Biochemist: This site on nuclear receptor subfamily 1 group D member 1 mixes greasy side chains with exposed backbone, so a binder has to cover nonpolar surface while satisfying polar groups. We start from an 87-residue minibinder.

Target: MKTSKSSAPGMTKSHSGVTKFSGMVLLCKVCGDVASGFHYGVHACEGCKGFFRRSIQQNIQYKKCLKNENCSIMRMNRNRCQQCRFKKCLSVGMSRDGIFLV

Starting binder: PAILLFESDRTAILTFPSGRAVRARARNPTRLMLYILRRYLPYLEEKKVMVVVRGPSGQEFYQVDLEGVEITEENVRAIFRAIRALQ

This is the structural model for those sequences.
Amino acid sequence: MKTSKSSAPGMTKSHSGVTKFSGMVLLCKVCGDVASGFHYGVHACEGCKGFFRRSIQQNIQYKKCLKNENCSIMRMNRNRCQQCRFKKCLSVGMSRDGIFLV
Amino acid sequence: PAILLFESDRTAILTFPSGRAVRARARNPTRLMLYILRRYLPYLEEKKVMVVVRGPSGQEFYQVDLEGVEITEENVRAIFRAIRALQ
Repeated sequence: MKTSKSSAPGMTKSHSGVTKFSGMVLLCKVCGDVASGFHYGVHACEGCKGFFRRSIQQNIQYKKCLKNENCSIMRMNRNRCQQCRFKKCLSVGMSRDGIFLV
Repeated sequence: PAILLFESDRTAILTFPSGRAVRARARNPTRLMLYILRRYLPYLEEKKVMVVVRGPSGQEFYQVDLEGVEITEENVRAIFRAIRALQ
């Protein structure tokens, strides 16, 4: 296709540069599972949404990490260290008000 | 690219590449996109936005290239027309 876009300055185009992407999903910022939506200020799966909700509603004190407080949180292992999971929730911006502002 | 998620006809979330996000409320999707892009597009390094809307089969993803595009009501309506044509 020919584009003759050596266009005059200030020319404004009605935009048609829209591309549909098939097969995409949003991923949970905490654990990488499929996100169910935008929850507590981040895209999160149902598991991390519920985990964070319980953590803040019940004021739960999780036992200390038995390793280096830097556990990798993934879908398959996210329940192995609850302290690190909660730490990850906070570090990616989850909060009660649901908005993380710049 | 930044992600613009329409939660409903009156609420949208813009998530920056850094992970920071803003929520906007307005009376309709055109007003939502107009407000968000006018306020935040100047702060994006890439002028591409992934627009996420709910369609008949669930969430649908549309990348919109906004380089050199004035953010006007006419152009925002054109973006929505293009999305509808691809649904």

Structural biologist: All structures and binding effects here are predictions from modelled interfaces, and none is measured. The binder's fifth strand pairs with the target's backbone at G17, T19 and F21, its second helix covers target V18, and its second and third strands meet target F38.

Biochemist: Each swap alters the best binder so far, the current lead. What does F61->L do?

Structural biologist: This candidate is predicted to bind more tightly and becomes the lead. Leucine keeps the fifth strand's backbone bond to target F21 and its contact with M24 and V25, but gives up L26. Binder Q59 now lies against L26 and hydrogen-bonds to the backbone of target L26 and A35. The smaller side chain may make room for that glutamine.

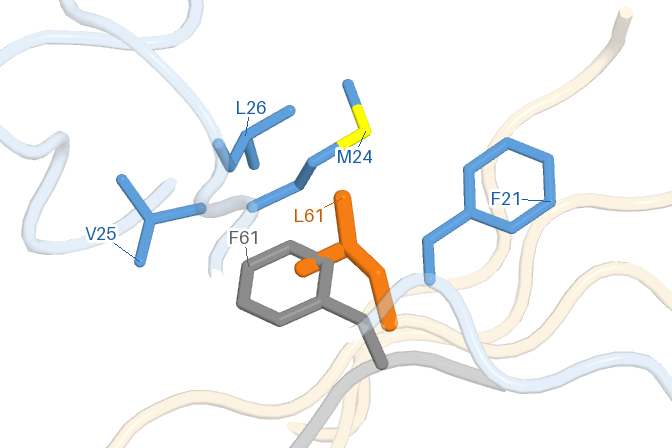
F61->L beside target F21, M24, V25 and L26, with the old side chain gray, the new one orange and the target blue. In every panel, a dashed line is a polar contact in that particular model; the text goes by what most predictions agree on, which may be fewer bonds.

Biochemist: What about Q59->Y + L61->Y?

Structural biologist: Predicted binding is far weaker, with no reliable placement on the target. Two bulky rings may crowd the patch around target V25 and displace the glutamine's hydrogen bonds, though I can't separate their effects.

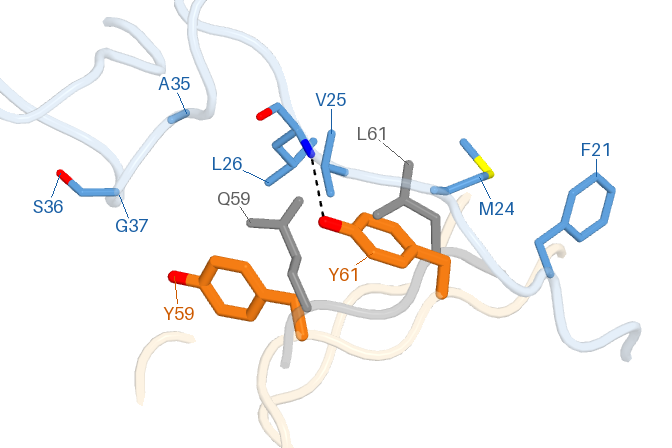
Q59->Y + L61->Y near target M24, V25, L26 and A35.

Biochemist: And L5->N + A21->Q?

Structural biologist: The pair is predicted to bind much more weakly. In the lead, first-strand L5 rests on target G37, while third-strand A21 meets F38 and shares a backbone bond with F100. Polar amides may suit these close nonpolar contacts poorly, but the model leaves their positions uncertain.

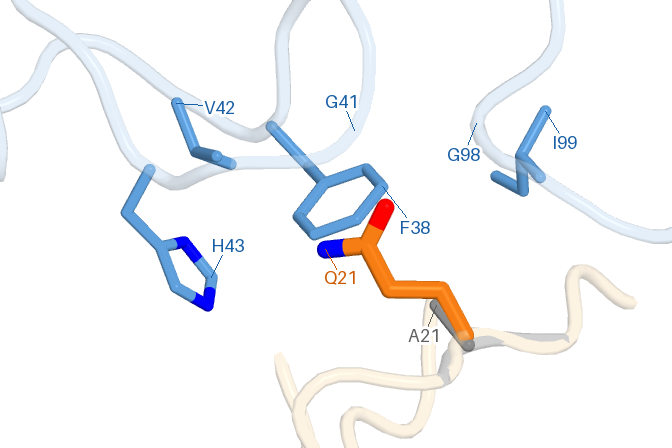
A21->Q overlaid on the earlier pose, near target F38 and H43.

Biochemist: How does L5->V + R23->Y + A78->H fare?

Structural biologist: It should bind far more weakly, and has no dependable binding geometry. Third-strand R23 lies along target I99 and L101, with backbone bonds to F100 and V102, and a rigid ring might disturb that. Valine also shortens the side chain over target G37. A78, in the second helix, has no steady target contact to lose.

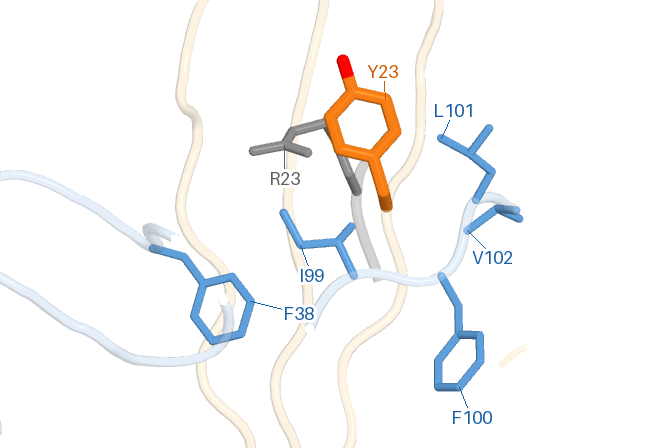
R23->Y beside target F38 and I99 through V102.

Biochemist: Take L5->I + Y40->R + L86->K.

Structural biologist: Much weaker binding is predicted, without a clear docking position. Second-helix L86 covers target V18 and K20, so lysine there could bring like charges together. Y40, in the first helix, only grazes target V102, and isoleucine changes the shape facing G37. Any of them could contribute.

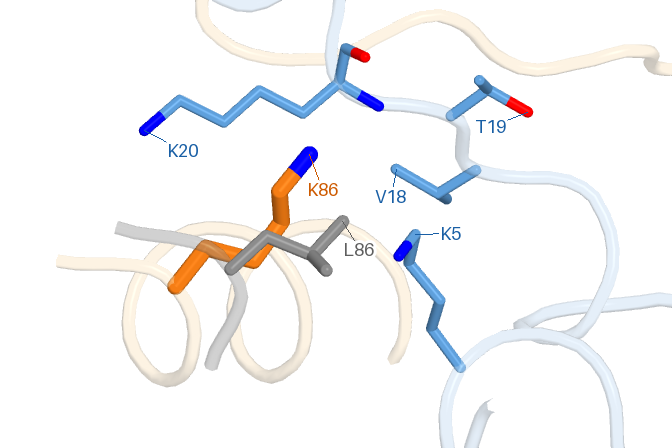
L86->K superimposed on the earlier pose, near target V18 and K20.

Biochemist: What happens with Q59->V + Q63->S + D65->Q?

Structural biologist: The computed binding is far weaker, and the placement is doubtful. All three sit on the fifth strand. Valine cannot make Q59's side-chain hydrogen bonds, and serine offers less surface to target F21. Q63 and D65 pair with target T19 and G17 through backbone, which the swaps need not break directly.

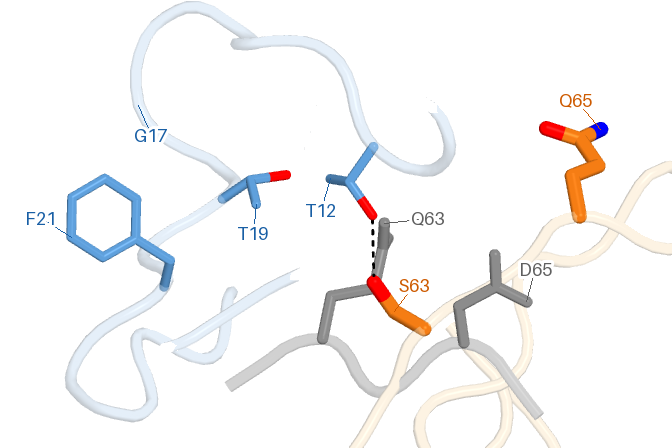
Q63->S and D65->Q near target G17, T19 and F21.

Biochemist: And R23->Y + E60->W?

Structural biologist: This one is predicted to bind much more weakly, with no settled orientation. Tyrosine again replaces the arginine beside target I99 and L101. Fifth-strand E60 just brushes target K20, but tryptophan adds bulk and removes a possibly helpful negative charge.

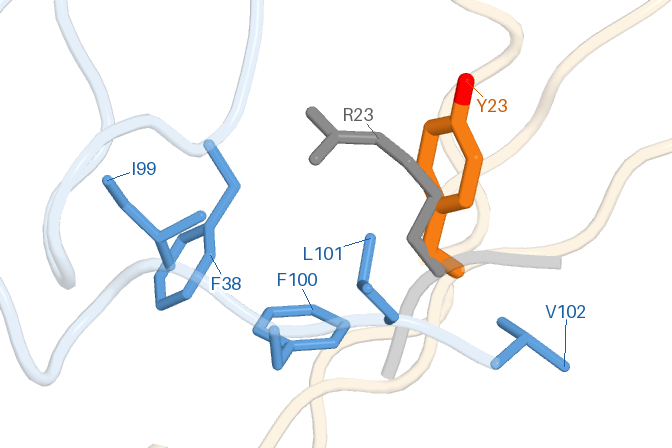
R23->Y near target I99, F100, L101 and V102.

Biochemist: What of D65->T + Q87->E?

Structural biologist: They are expected to bind far more weakly, and no trustworthy complex emerges. D65 bonds to target G17 through backbone, and terminal Q87 hardly reaches K20. Those contacts don't explain so large a loss.

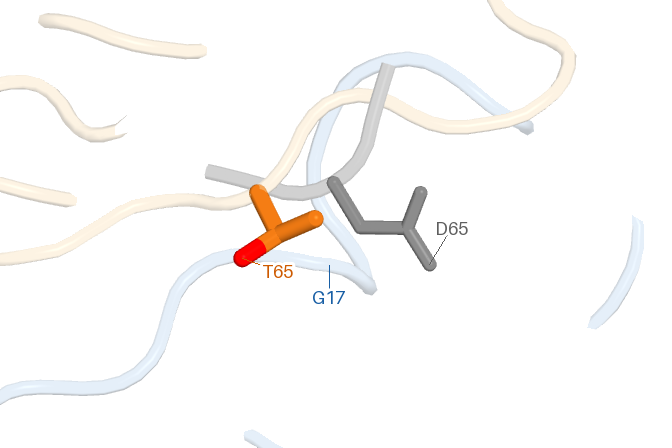
D65->T laid over the earlier pose, beside target G17.

Biochemist: Then D65->L + L86->A?

Structural biologist: Predicted binding is again much weaker, with the pose unresolved. Alanine would leave target V18 and K20 less covered than leucine does, while position 65 turns greasy beside G17. Either might matter.

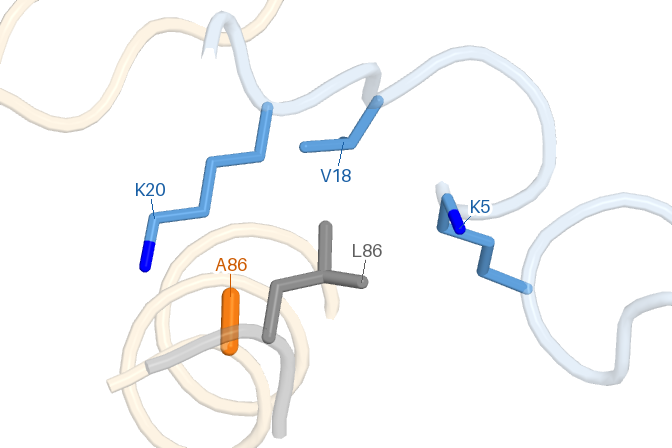
L86->A overlaid on the earlier pose, near target V18 and K20.

Biochemist: How about L5->F + T11->E + I13->V?

Structural biologist: This candidate is predicted to bind more tightly, and all three swaps carry forward. Where leucine meets only target G37, phenylalanine spans L26, A35, S36, G37 and H43. Glycine has no side chain, which plausibly lets a flat ring lie close. On the second strand, V13 keeps target F38 but loses I99, and position 11 makes no steady contact either way.

Binder E7 now touches target G37, and both E7 and R23 hydrogen-bond to F38's backbone. Meanwhile binder T15 loses its bond to H43, V22 leaves V102, and R23 leaves I99. The ring is a tempting explanation, but this candidate doesn't isolate it.

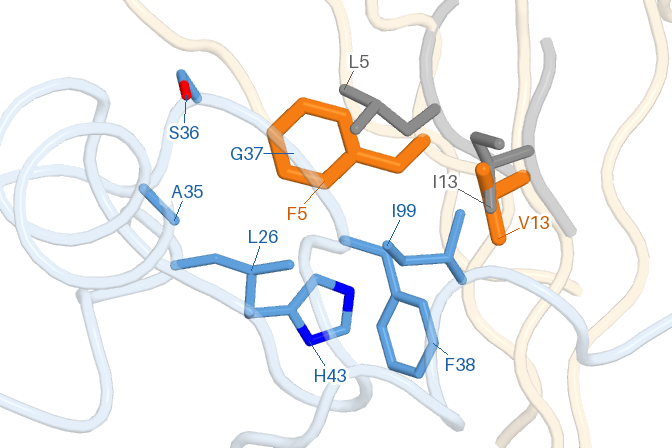
L5->F and I13->V among target L26, A35, G37, F38 and H43.

Biochemist: What does Q63->R + A78->M give?

Structural biologist: It is predicted to bind far more weakly than the current lead, and cannot be placed with confidence. Q63 lies against target F21 and pairs with T19, so arginine could bring an unwelcome charge near K20. Methionine at 78 might strain the binder itself, since the alanine has no consistent target contact.

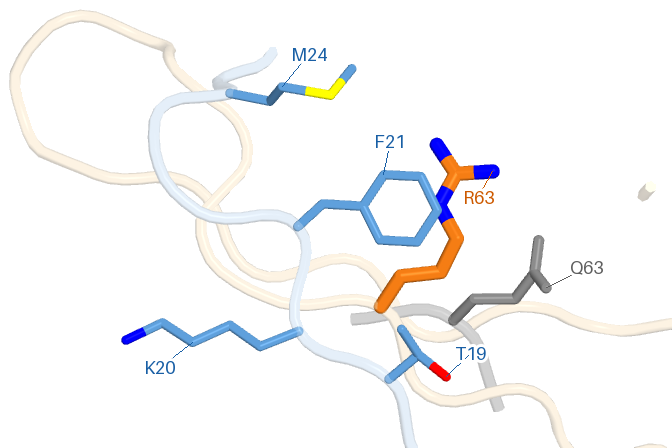
Q63->R superimposed on the earlier pose, near target T19, K20 and F21.

Biochemist: And T30->V + Y35->M?

Structural biologist: Tighter binding is predicted, making this the current lead. Both sit in the first helix, without steady target contact before or after. Binder I3 gains contact with target H43, perhaps through a small shift in the fold, but the cause is unclear.

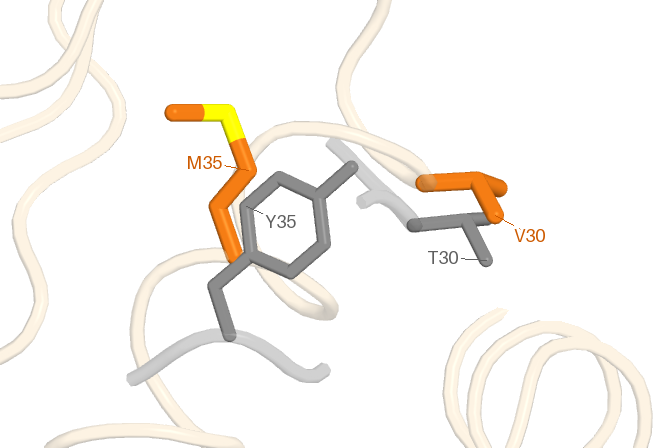
T30->V + Y35->M, with no target residue close enough to draw.

Biochemist: What about F5->R + E7->V + E60->G?

Structural biologist: That set should bind much more weakly, and lacks a convincing pose. Arginine puts charge where the ring covers target L26 and G37, and valine cannot reproduce E7's bond to F38's backbone. Glycine may also loosen the fifth strand.

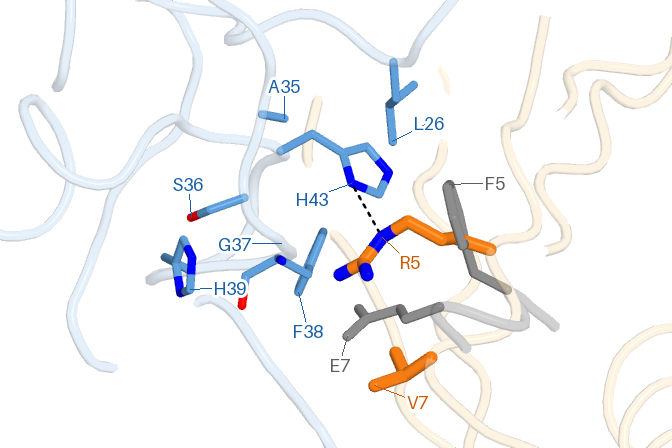
F5->R and E7->V near target L26, G37, F38 and H43.

Biochemist: And Q59->D alone?

Structural biologist: It is predicted to bind far more weakly, with no reliable docking. Glutamine touches target V25, L26 and V34 while bonding to the backbone of L26 and A35. Aspartate is shorter, charged and unable to donate a hydrogen bond, so it probably fits this greasy niche poorly.

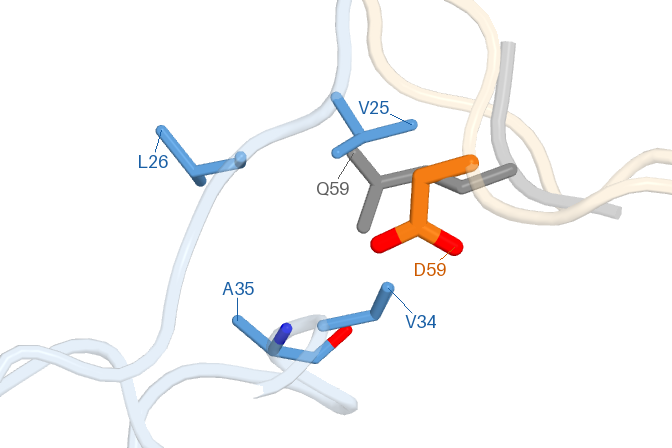
Q59->D laid over the earlier pose, among target V25, L26, V34 and A35.

Biochemist: What if F5->L restores the original residue?

Structural biologist: The prediction is much weaker binding. Leucine keeps target L26 and G37 but loses A35, S36 and H43. Binder I3 also loses L26, and Q59 loses V34. This single swap shows that the ring matters in the current lead, probably both for its own coverage and for seating its neighbours.

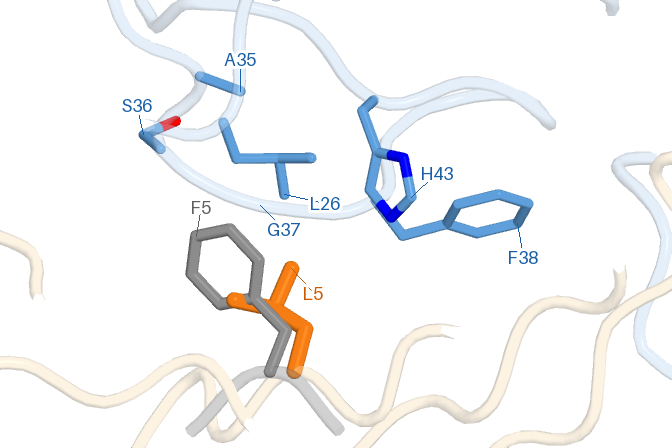
F5->L against target L26, A35, S36, G37 and H43.

Biochemist: How does Q59->M + D65->Y + I83->L do?

Structural biologist: It is expected to bind far more weakly, in no well-defined position. Methionine has roughly glutamine's length but lacks its hydrogen-bonding amide. Tyrosine adds bulk by target G17, and second-helix I83 only skims V18. The lost amide is plausible as a cause, but isn't isolated.

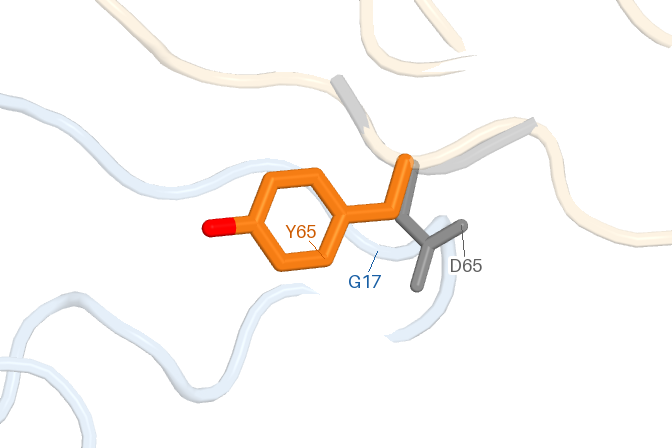
D65->Y overlaid on the earlier pose, beside target G17.

Biochemist: And R23->L + Y62->T?

Structural biologist: Predicted binding is much weaker, and the arrangement is uncertain. Leucine cannot supply R23's bond to the backbone of target F38, and threonine would cover less of V18 and K20 than fifth-strand Y62 does.

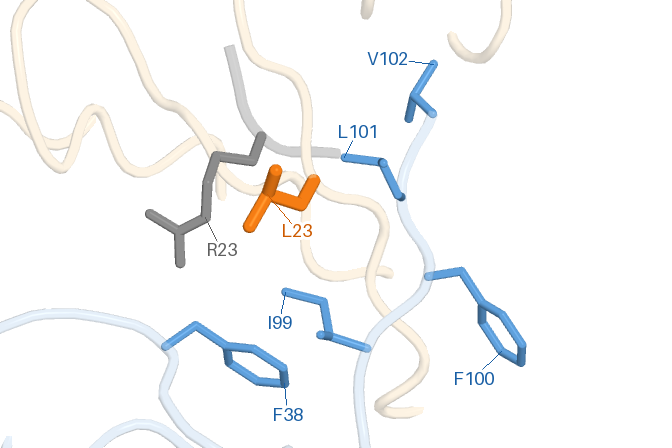
R23->L near target F38, I99 and L101.

Biochemist: Which design is best overall, and what does this target want?

Structural biologist: The best carries L5->F + T11->E + I13->V + T30->V + Y35->M + F61->L. It is predicted to bind far more tightly than the start, with a confidently modelled interface.

Final binder: PAILFFESDREAVLTFPSGRAVRARARNPVRLMLMILRRYLPYLEEKKVMVVVRGPSGQELYQVDLEGVEITEENVRAIFRAIRALQ

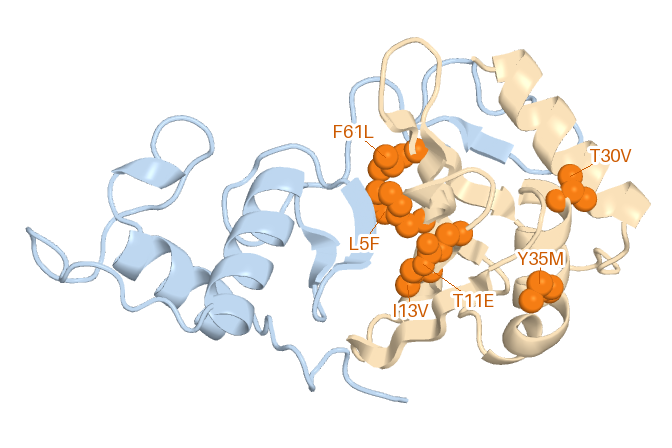
The final complex, with the target pale blue, the binder pale orange and the changed side chains as orange spheres.

Structural biologist: The predictions favor a binder strand whose positions 61, 63 and 65 pair with the backbone of target F21, T19 and G17. Single swaps support leucine over phenylalanine at 61, glutamine over aspartate at 59, where the amide reaches the target's backbone, and phenylalanine over leucine at 5, across the patch around target G37.

Less directly, they favor keeping the binder's Y62, V64, A82 and L86 as nonpolar cover for target V18, small V13 and A21 against F38, and E7 and R23 as hydrogen-bond partners for its backbone. Avoid negative charge at 59 and shrinking the ring at 5. Be wary of paired rings at 59 and 61, positive charge near target K20, and replacing binder D65, although that evidence comes only from combined swaps.